The target is UPF0235 protein Neut_2146 from Nitrosomonas eutropha.

Target sequence: MGWYCLDRDHNLILKLYIQPGARQTEAIGVHGEELKIKLAAPPMDGKANRALAVFLAKRFNVPLKHITLKWGAQSRHKVVEIYQPVNGPEVLFNEIRAE

Starting antibody Fv, numbered sequentially along each chain: VH: QVQLQQSGPRLVRPSQTLSLTCAISGDSSPTKNRYFSWIRQSPSRGLEWLGRTSTKNSSDNKYAVSVESRITVNPDTSRNQFTLQLNSVTPEDTALYYCARLMPLSLKHFLILYWGQGTLVTVSS VL: QSALTQPASVSGSPGQSITISCTGTSSDGVNIDSVHWYQQHPDKAPKVLLYEVGIRASGVSSRFSGSKSGNTASLTISGLQAEDQADYHCQSFLSSGEMVFGGGTKLTVL

Backbone model:
């Protein structure tokens, strides 16, 4: 199993490695058992966490409240839950907005 | 939307090198930090994966055992392209060739997310 | 001996449900837990339907579902429609990480 899974309630769990300070937010590829994301945000934990949540909400086309940082608020290694998304994790690798 | 557009000759003589190009558009970073593949399709063999290349790390490159001695897949990030070269072709290499962009699922597993339109290549004298 | 075995053809009438199987063998090292399905209409490139057994790609109708049991993955199409007439390919991985495809299944809508 890789950087994502669906739990028993159909929530999507993402295991992420976050590198802040990028010009644009972009999923890069697998890093261990995590997905590496370069994040367009300062490396301050509060700003980076918010920028990540906003990015995920947009890509999965869900309200921001559906994005929960489960672990790693002060770490580059993060676990994020997305509440019952319609779209799968492939949206992180395409230019098409989630429906 | 990501689009893969293929080009190259459609007739190749036996023993020559088959060379195809795939141009990628519709992405903010069409070739950087991406994974690409070539797949071919024939009536006798169905779909056959030929190999994968990574613009991030060449150690992630991998080729199918059946063609690994003859194949090279080269990214060209300055032109947003990647190429297939298959050496020493025979009529058994006649197939419809697709380029593809991959999504990594884990260290070893990928999804073929976008496919090119296909190029029918005939190998005959 | 293909590492993944699919029936060559399946047919059904509009409104019916049909299932296409994709069976791996343990001797080939095929990982049936990581099976993808692609749909291919005539003269078109394949496109992804399902990946990782049962995850639908964005834009794919909920009429398409996937499951597995033992060494067999299954694609089920409910409420069969004329536009579902196509070739369906399963794909998985050898232990080396090489991609392998099933032989494909031609679905005819009667």
């Amino acid at each position: 199993m890789g950087w994502y899974c669906l739990d028993r309630d159909h929530n999507l769990i993402l295991k992420l490695y976050i590198q802040p300070g990028a010009r644009q937010t972009e999923a890069i590829g697998v890093h261990g058992e995590e997905l590496k994301i370069k994040l367009a945000a300062p490396p301050m934990d509060g700003k980076a966490n918010r920028a990540l949540a906003v990015f995920l909400a947009k890509r999965f086309n869900v309200p921001l409240k559906h994005i929960t940082l489960k672990w790693g608020a002060q770490s580059r290694h993060k676990v994020v839950e997305i509440y019952q998304p319609v779209n799968g994790p492939e949206v992180l690798f395409n230019e098409i907005r989630a429906e | 939307q990501v689009q893969l557009q293929q080009s190259g000759p459609r007739l190749v003589r036996p023993s020559q090198t088959l060379s195809l190009t795939c141009a990628i558009s519709g992405d903010s970073s069409p070739t950087k930090n991406r994974y690409f593949s070539w797949i071919r399709q024939s009536p006798s063999r169905g779909l056959e994966w030929l190999g994968r290349t990574s613009t991030k790390n060449s150690s992630d490159n991998k080729y199918a055992v059946s063609v690994e001695s003859r194949i090279t897949v080269n990214p060209d990030t300055s032109r947003n392209q990647f190429t297939l070269q298959l050496n020493s072709v025979t009529p058994e290499d006649t197939a419809l060739y697709y380029c593809a962009r991959l999504m990594p699922l884990s260290l070893k597993h990928f999804l073929i997310l976008y496919w090119g339109q296909g190029t029918l290549v005939t190998v005959s004298s | 001996q293909s590492a993944l075995t699919q029936p060559a053809s399946v047919s059904g009438s509009p409104g019916q449900s049909i299932t296409i199987s994709c069976t791996g063998t343990s001797s080939d090292g095929v990982n049936i837990d990581s099976v993808h399905w692609y749909q291919q209409h005539p003269d078109k490139a394949p496109k992804v339907l399902l990946y990782e057994v049962g995850i639908r790609a964005s834009g794919v109708s909920s009429r398409f579902s996937g499951s597995k049991s033992g060494n067999t993955a299954s694609l089920t199409i409910s409420g069969l429609q004329a536009e579902d007439q196509a070739d369906y390919h399963c794909q998985s991985f050898l232990s080396s990480g090489e991609m392998v495809f099933g032989g494909g299944t031609k679905l005819t809508v009667l």

All structures and binding outcomes here are computer predictions, not lab measurements.

## Step 1: VL S58K

VL Ser58, in CDR-L2, hydrogen-bonds to target Asn87 and Glu90, and its backbone makes a further bond to Glu90. With lysine here, the design scores above the start and becomes the parent.

VL Lys58 gives up the side-chain hydrogen bonds but keeps the backbone bond and rests against target Asn87. Nearby, VL Ile55 picks up target Leu6. A positive charge near target Glu90 may be what helps, although no salt bridge appears.

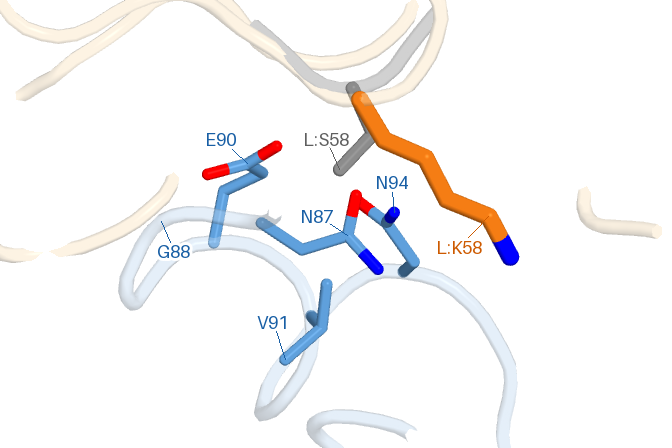
VL S58K, with the old side chain in gray, the new one in orange, and target Asn87, Gly88, Glu90, Val91 and Asn94 in blue. Throughout, dashed lines are the polar contacts of just the one model drawn; the discussion ignores those that don't recur across predictions.

## Step 2: VL G54R + A57K + K58S

All three changes are in CDR-L2. VL Gly54 has no stable target contact, VL Ala57 grazes target Glu90, and VL Lys58 lies against target Asn87 with its backbone bonded to Glu90. The combination scores above the parent and replaces it.

VL Lys57 now sits against target Glu90, while the restored VL Ser58 recovers its hydrogen bonds and adds one to the backbone of target Gly88. VL Arg54 only brushes target Leu6. Moving the lysine over by one position plausibly keeps a charge near the glutamate while letting serine do the hydrogen bonding, but this step cannot separate the three changes.

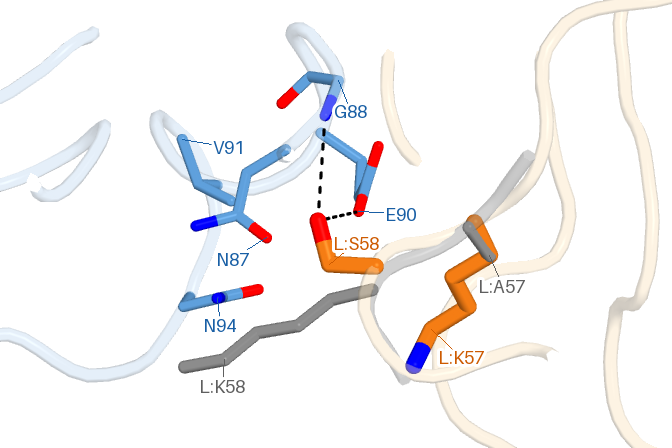
VL K58S + A57K beside target Asn87, Gly88, Glu90, Val91 and Asn94.

## Step 3: VL Y51S

VL Tyr51 is a framework residue that lies against target Pro89 and Glu90, hydrogen-bonding to both the backbone and side chain of that glutamate. Serine scores far below the parent, so tyrosine stays.

The variant cannot be placed reliably on the target, which leaves its contacts unknown. Serine also has a hydroxyl, but it is probably too short to reach the same partners, and it has no ring to cover the proline.

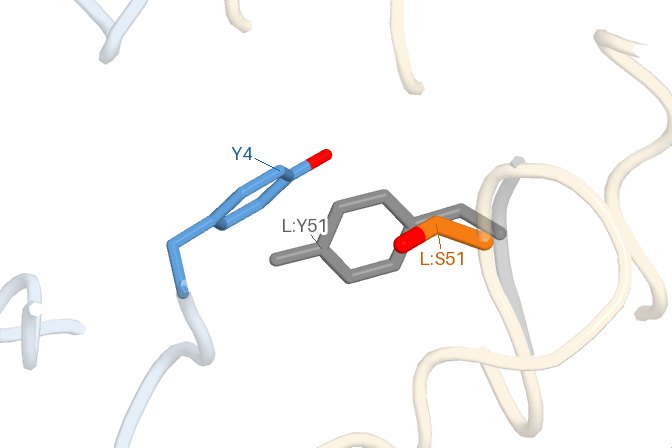
VL Y51S, with the old binder overlaid on the new pose and target Tyr4 drawn.

## Step 4: VH T31S + L107Q + K108S

VH Leu107, in CDR-H3, contacts target Val30. Neither VH Thr31 in CDR-H1 nor VH Lys108 in CDR-H3 touches the target consistently. This variant scores about level with the parent and is not kept.

VH Ser31 hydrogen-bonds to target Glu26, VH Gln107 meets target Gly32, and VH Ser108 stays out of contact. Meanwhile, VH Arg34 loses its salt bridge to target Glu26, and VH Asn33 leaves target Ile28. The gains and losses may simply cancel.

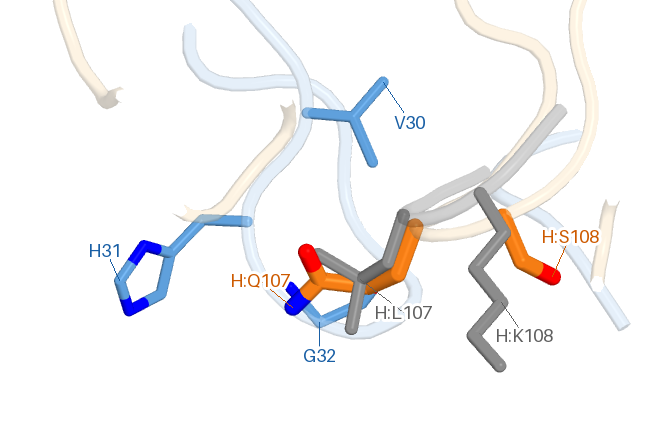
VH L107Q + K108S near target Val30, His31 and Gly32.

## Step 5: VL I32L + R54G + K57A

VL Ile32, in CDR-L1, has no regular partner on the target. VL Arg54 skims target Leu6, and VL Lys57 leans on target Glu90. The result scores below the parent, which stands.

VL Leu32 and VL Gly54 make no lasting contact, and VL Ala57 only just reaches target Glu90. Target Tyr4 also loses its contacts with VL Glu52 and VL Ile55. Removing the two basic side chains may loosen CDR-L2 as a whole, though the CDR-L1 change could contribute.

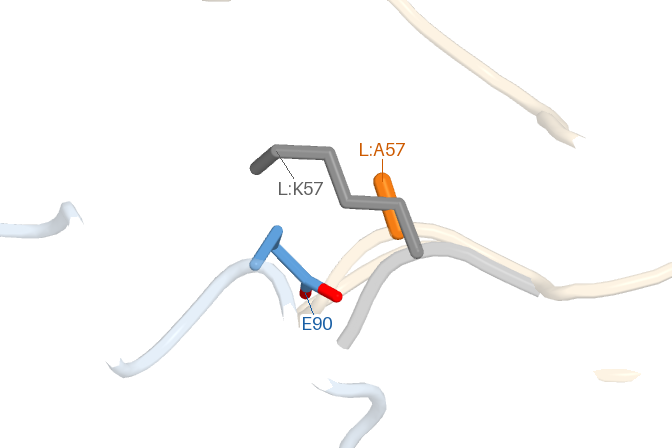
VL K57A beside target Glu90.

## Step 6: VL R54S + K57A + F93H

In the parent, VL Arg54 has its light contact with target Leu6 and VL Lys57 its closer one with target Glu90. VL Phe93, in CDR-L3, is not steadily at the interface. Scoring below the parent, this set is dropped.

Neither VL Ser54 nor VL His93 engages the target, VL Ala57 hardly reaches target Glu90, and the same contacts with target Tyr4 disappear. Steps 5 and 6 share the loss of VL Arg54 and VL Lys57, so one or both of them probably matter.

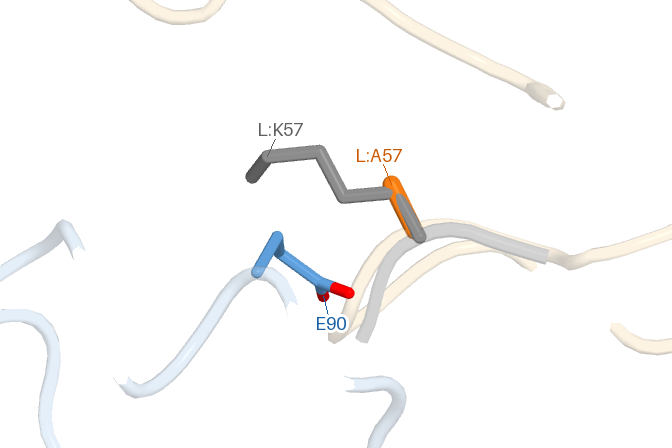
VL K57A with target Glu90 drawn.

## Step 7: VH P104M + S106W + Y114L

These changes are all in CDR-H3. VH Pro104 nestles against target Val30 and Phe93, and its backbone hydrogen-bonds to target Trp3. VH Ser106 grazes target Met1, Gly2 and Val30, while VH Tyr114 hydrogen-bonds to target Asn94. Together the substitutions score far below the parent and are discarded.

No dependable binding arrangement emerges. Losing proline could relax the loop's shape, tryptophan could crowd a spot that suits serine, and leucine cannot make the tyrosine's hydrogen bond. Any of these might be responsible.

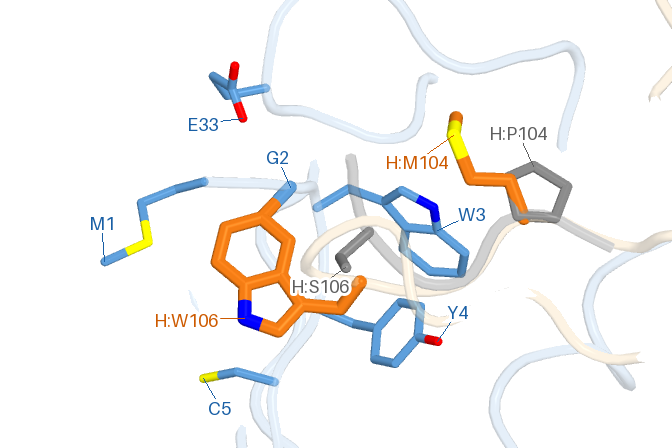
VH S106W + P104M, with the old binder overlaid on the new pose, near target Met1, Gly2, Trp3, Tyr4, Cys5 and Glu33.

## Step 8: VH T31S + N33E + L107Q

VH Thr31 lacks a stable contact, VH Asn33 in CDR-H1 touches target Ile28, and VH Leu107 touches target Val30. This trio scores above the parent, and all three changes carry forward.

VH Glu33 forms a backbone-to-backbone hydrogen bond with target Ile28, which lies in a strand. VH Ser31 bonds to target Glu26, and VH Gln107 brushes target Gly32. Step 4 included the other two changes without a gain, making VH N33E the likeliest contributor, although that step also carried VH K108S. Since the new bond uses main-chain atoms, the glutamate may act by altering how the loop sits against the strand.

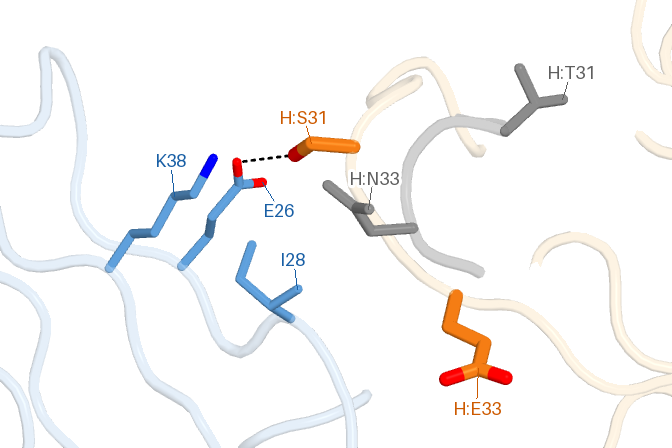
VH N33E + T31S near target Glu26, Ile28 and Lys38.

## Step 9: VH M103Y + VL I55L + VL S58N

VH Met103, in CDR-H3, fits among target Trp3, Pro89, Glu90 and Phe93. VL Ile55 covers target Tyr4 and Leu6, and VL Ser58 hydrogen-bonds to target Asn87 and Glu90. The variant scores far below the parent and goes no further.

Its placement is too uncertain for contacts to be read. A rigid tyrosine may not fit where flexible methionine does, but the VL changes also reshape side chains at established contacts, so the cause remains open.

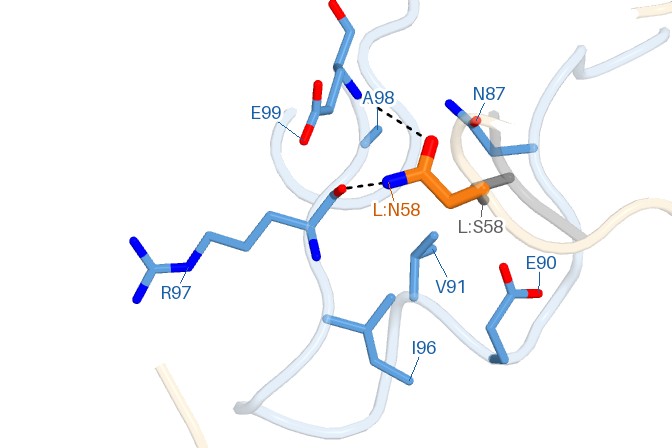
VL S58N with target Asn87, Glu90, Val91 and the stretch from Ile96 to Glu99.

## Step 10: VH S31T + VH Q107L + VL R54G

In the current parent, VH Ser31 bonds to target Glu26, VH Gln107 skims target Gly32, and VL Arg54 hydrogen-bonds to target His10. Reverting all three scores about the same, and the parent is retained.

VH Thr31 makes the same bond to target Glu26, VH Leu107 likewise skims target Gly32, and VL Gly54 loses contact. These positions appear tolerant. That points, indirectly, to VH Glu33 and VL Lys57 as the more useful parts of the earlier combinations.

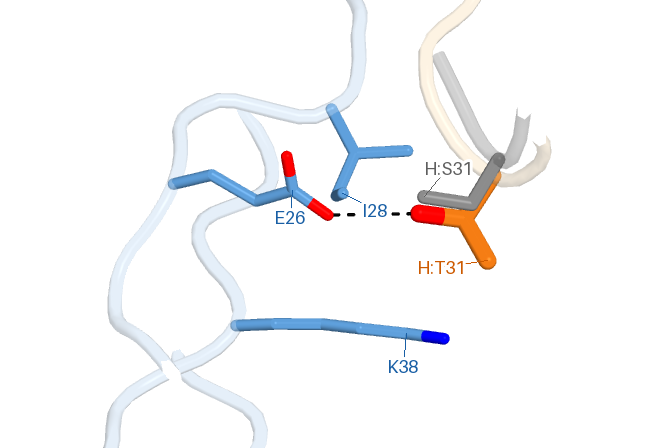
VH S31T near target Glu26, Ile28 and Lys38.

## Step 11: VH D27Q

VH Asp27, in CDR-H1, holds its negative charge close to that of target Glu95. Glutamine scores above the parent and is adopted.

VH Gln27 makes only glancing contact with target Glu95, so relief of charge repulsion is the likely explanation. Further along the loop, VH Lys32 gains a hydrogen bond to the backbone of target Ala27, while VH Glu33 meets target Gly29 and bonds to target His31. The neutral side chain may let the whole loop settle against the strand.

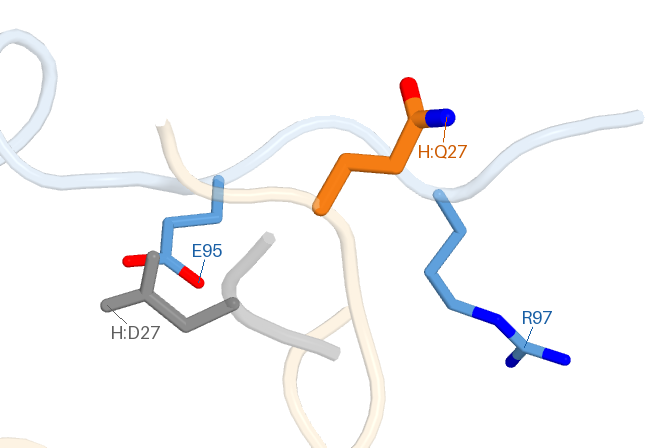
VH D27Q beside target Glu95 and Arg97.

## Step 12: VL D33N

VL Asp33, in CDR-L1, has no persistent contact with the target. The asparagine variant scores on a par with the parent and is not taken up.

VL Asn33 finds no partner either, and contacts elsewhere shift in both directions. Unlike in step 11, there is no evident repulsion to relieve, which may be why neutralizing this aspartate does little.

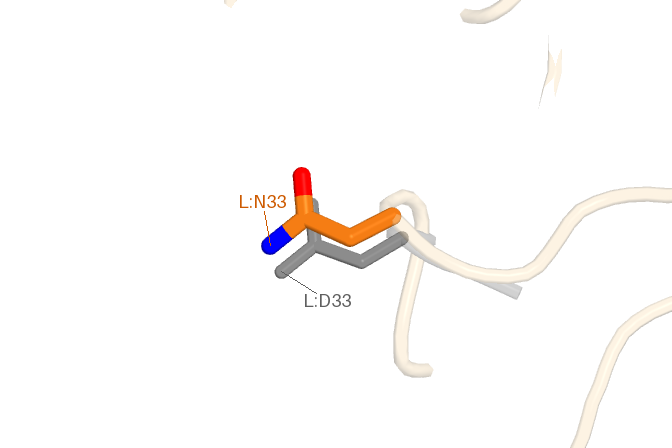
VL D33N, with no target residue close enough to draw.

## Step 13: VH Q27D + N57D + D60K

VH Gln27 lightly touches target Glu95, while VH Asn57 and VH Asp60, both in CDR-H2, have no steady partners. This design scores far below the parent and is set aside.

VH Asp27 grazes target Glu95 and Ile96, VH Asp57 remains unengaged, and VH Lys60 hydrogen-bonds to the backbone of target Val30. The CDR-H1 contacts with target Ala27 and Gly29 gained in step 11 are lost. Restoring the acid probably explains part of the drop, and the CDR-H2 changes may add to it.

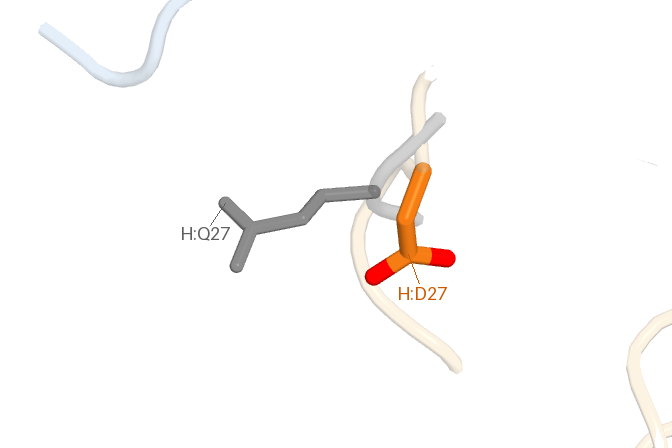
VH Q27D, with no target residue near enough to be shown.

## Step 14: VH Q27D + VH D60K + VL E98Y

VH Gln27 again starts at the edge of target Glu95. Neither VH Asp60 nor VL Glu98, in CDR-L3, holds a target contact. The variant scores below the parent, so none of its changes is kept.

VH Asp27 brushes target Glu95, VH Lys60 just reaches target Val30, and VL Tyr98 has no stable partner. VH Lys32 once more loses its bond to target Ala27, consistent with aspartate unsettling CDR-H1. The contacts do not clearly explain why step 13 falls further.

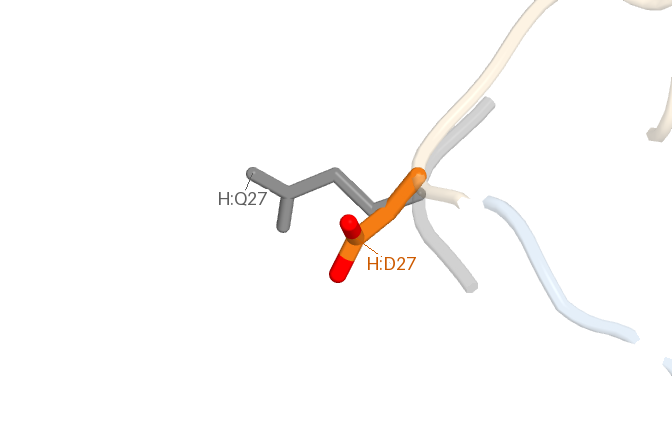
VH Q27D, drawn without target residues because none is close enough.

## The resulting design and what the target favors

The best design is the one from step 11, which scores far above the start and has a moderately confident predicted interface. It carries VH D27Q + T31S + N33E + L107Q and VL G54R + A57K.

Final sequence: VH: QVQLQQSGPRLVRPSQTLSLTCAISGQSSPSKERYFSWIRQSPSRGLEWLGRTSTKNSSDNKYAVSVESRITVNPDTSRNQFTLQLNSVTPEDTALYYCARLMPLSQKHFLILYWGQGTLVTVSS VL: QSALTQPASVSGSPGQSITISCTGTSSDGVNIDSVHWYQQHPDKAPKVLLYEVRIRKSGVSSRFSGSKSGNTASLTISGLQAEDQADYHCQSFLSSGEMVFGGGTKLTVL

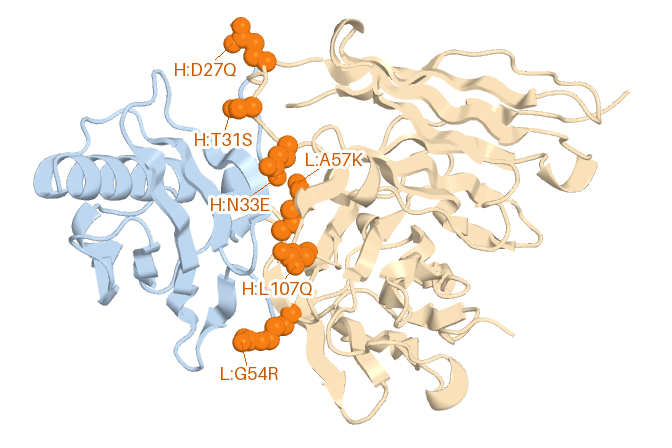
The whole final complex, with the target in pale blue, the binder in pale orange and side chains that differ from the start as orange spheres.

The predictions favor a binder that surrounds target Glu90 with hydrogen-bonding groups and a nearby positive charge: VL Tyr51, VL Ser58 and VL Lys57. The tyrosine, whose ring also covers target Pro89, has the most direct support. They also favor keeping the nonpolar contacts of VH Met103, Pro104 and Leu105 and of VL Ile55 with target Trp3, Tyr4, Leu6, Val30 and Phe93, though none of these binder residues is tested alone. In CDR-H1, the preference is for neutral VH Gln27 near target Glu95, and probably for VH Glu33 along the target strand from Ile28 to His31.

For predicted binding, avoid shrinking VL Tyr51 to serine, placing aspartate at VH position 27, removing both VL Arg54 and VL Lys57, or reshaping several central contacts at once. VH positions 31 and 107 and VL position 33 appear to tolerate the alternatives tried.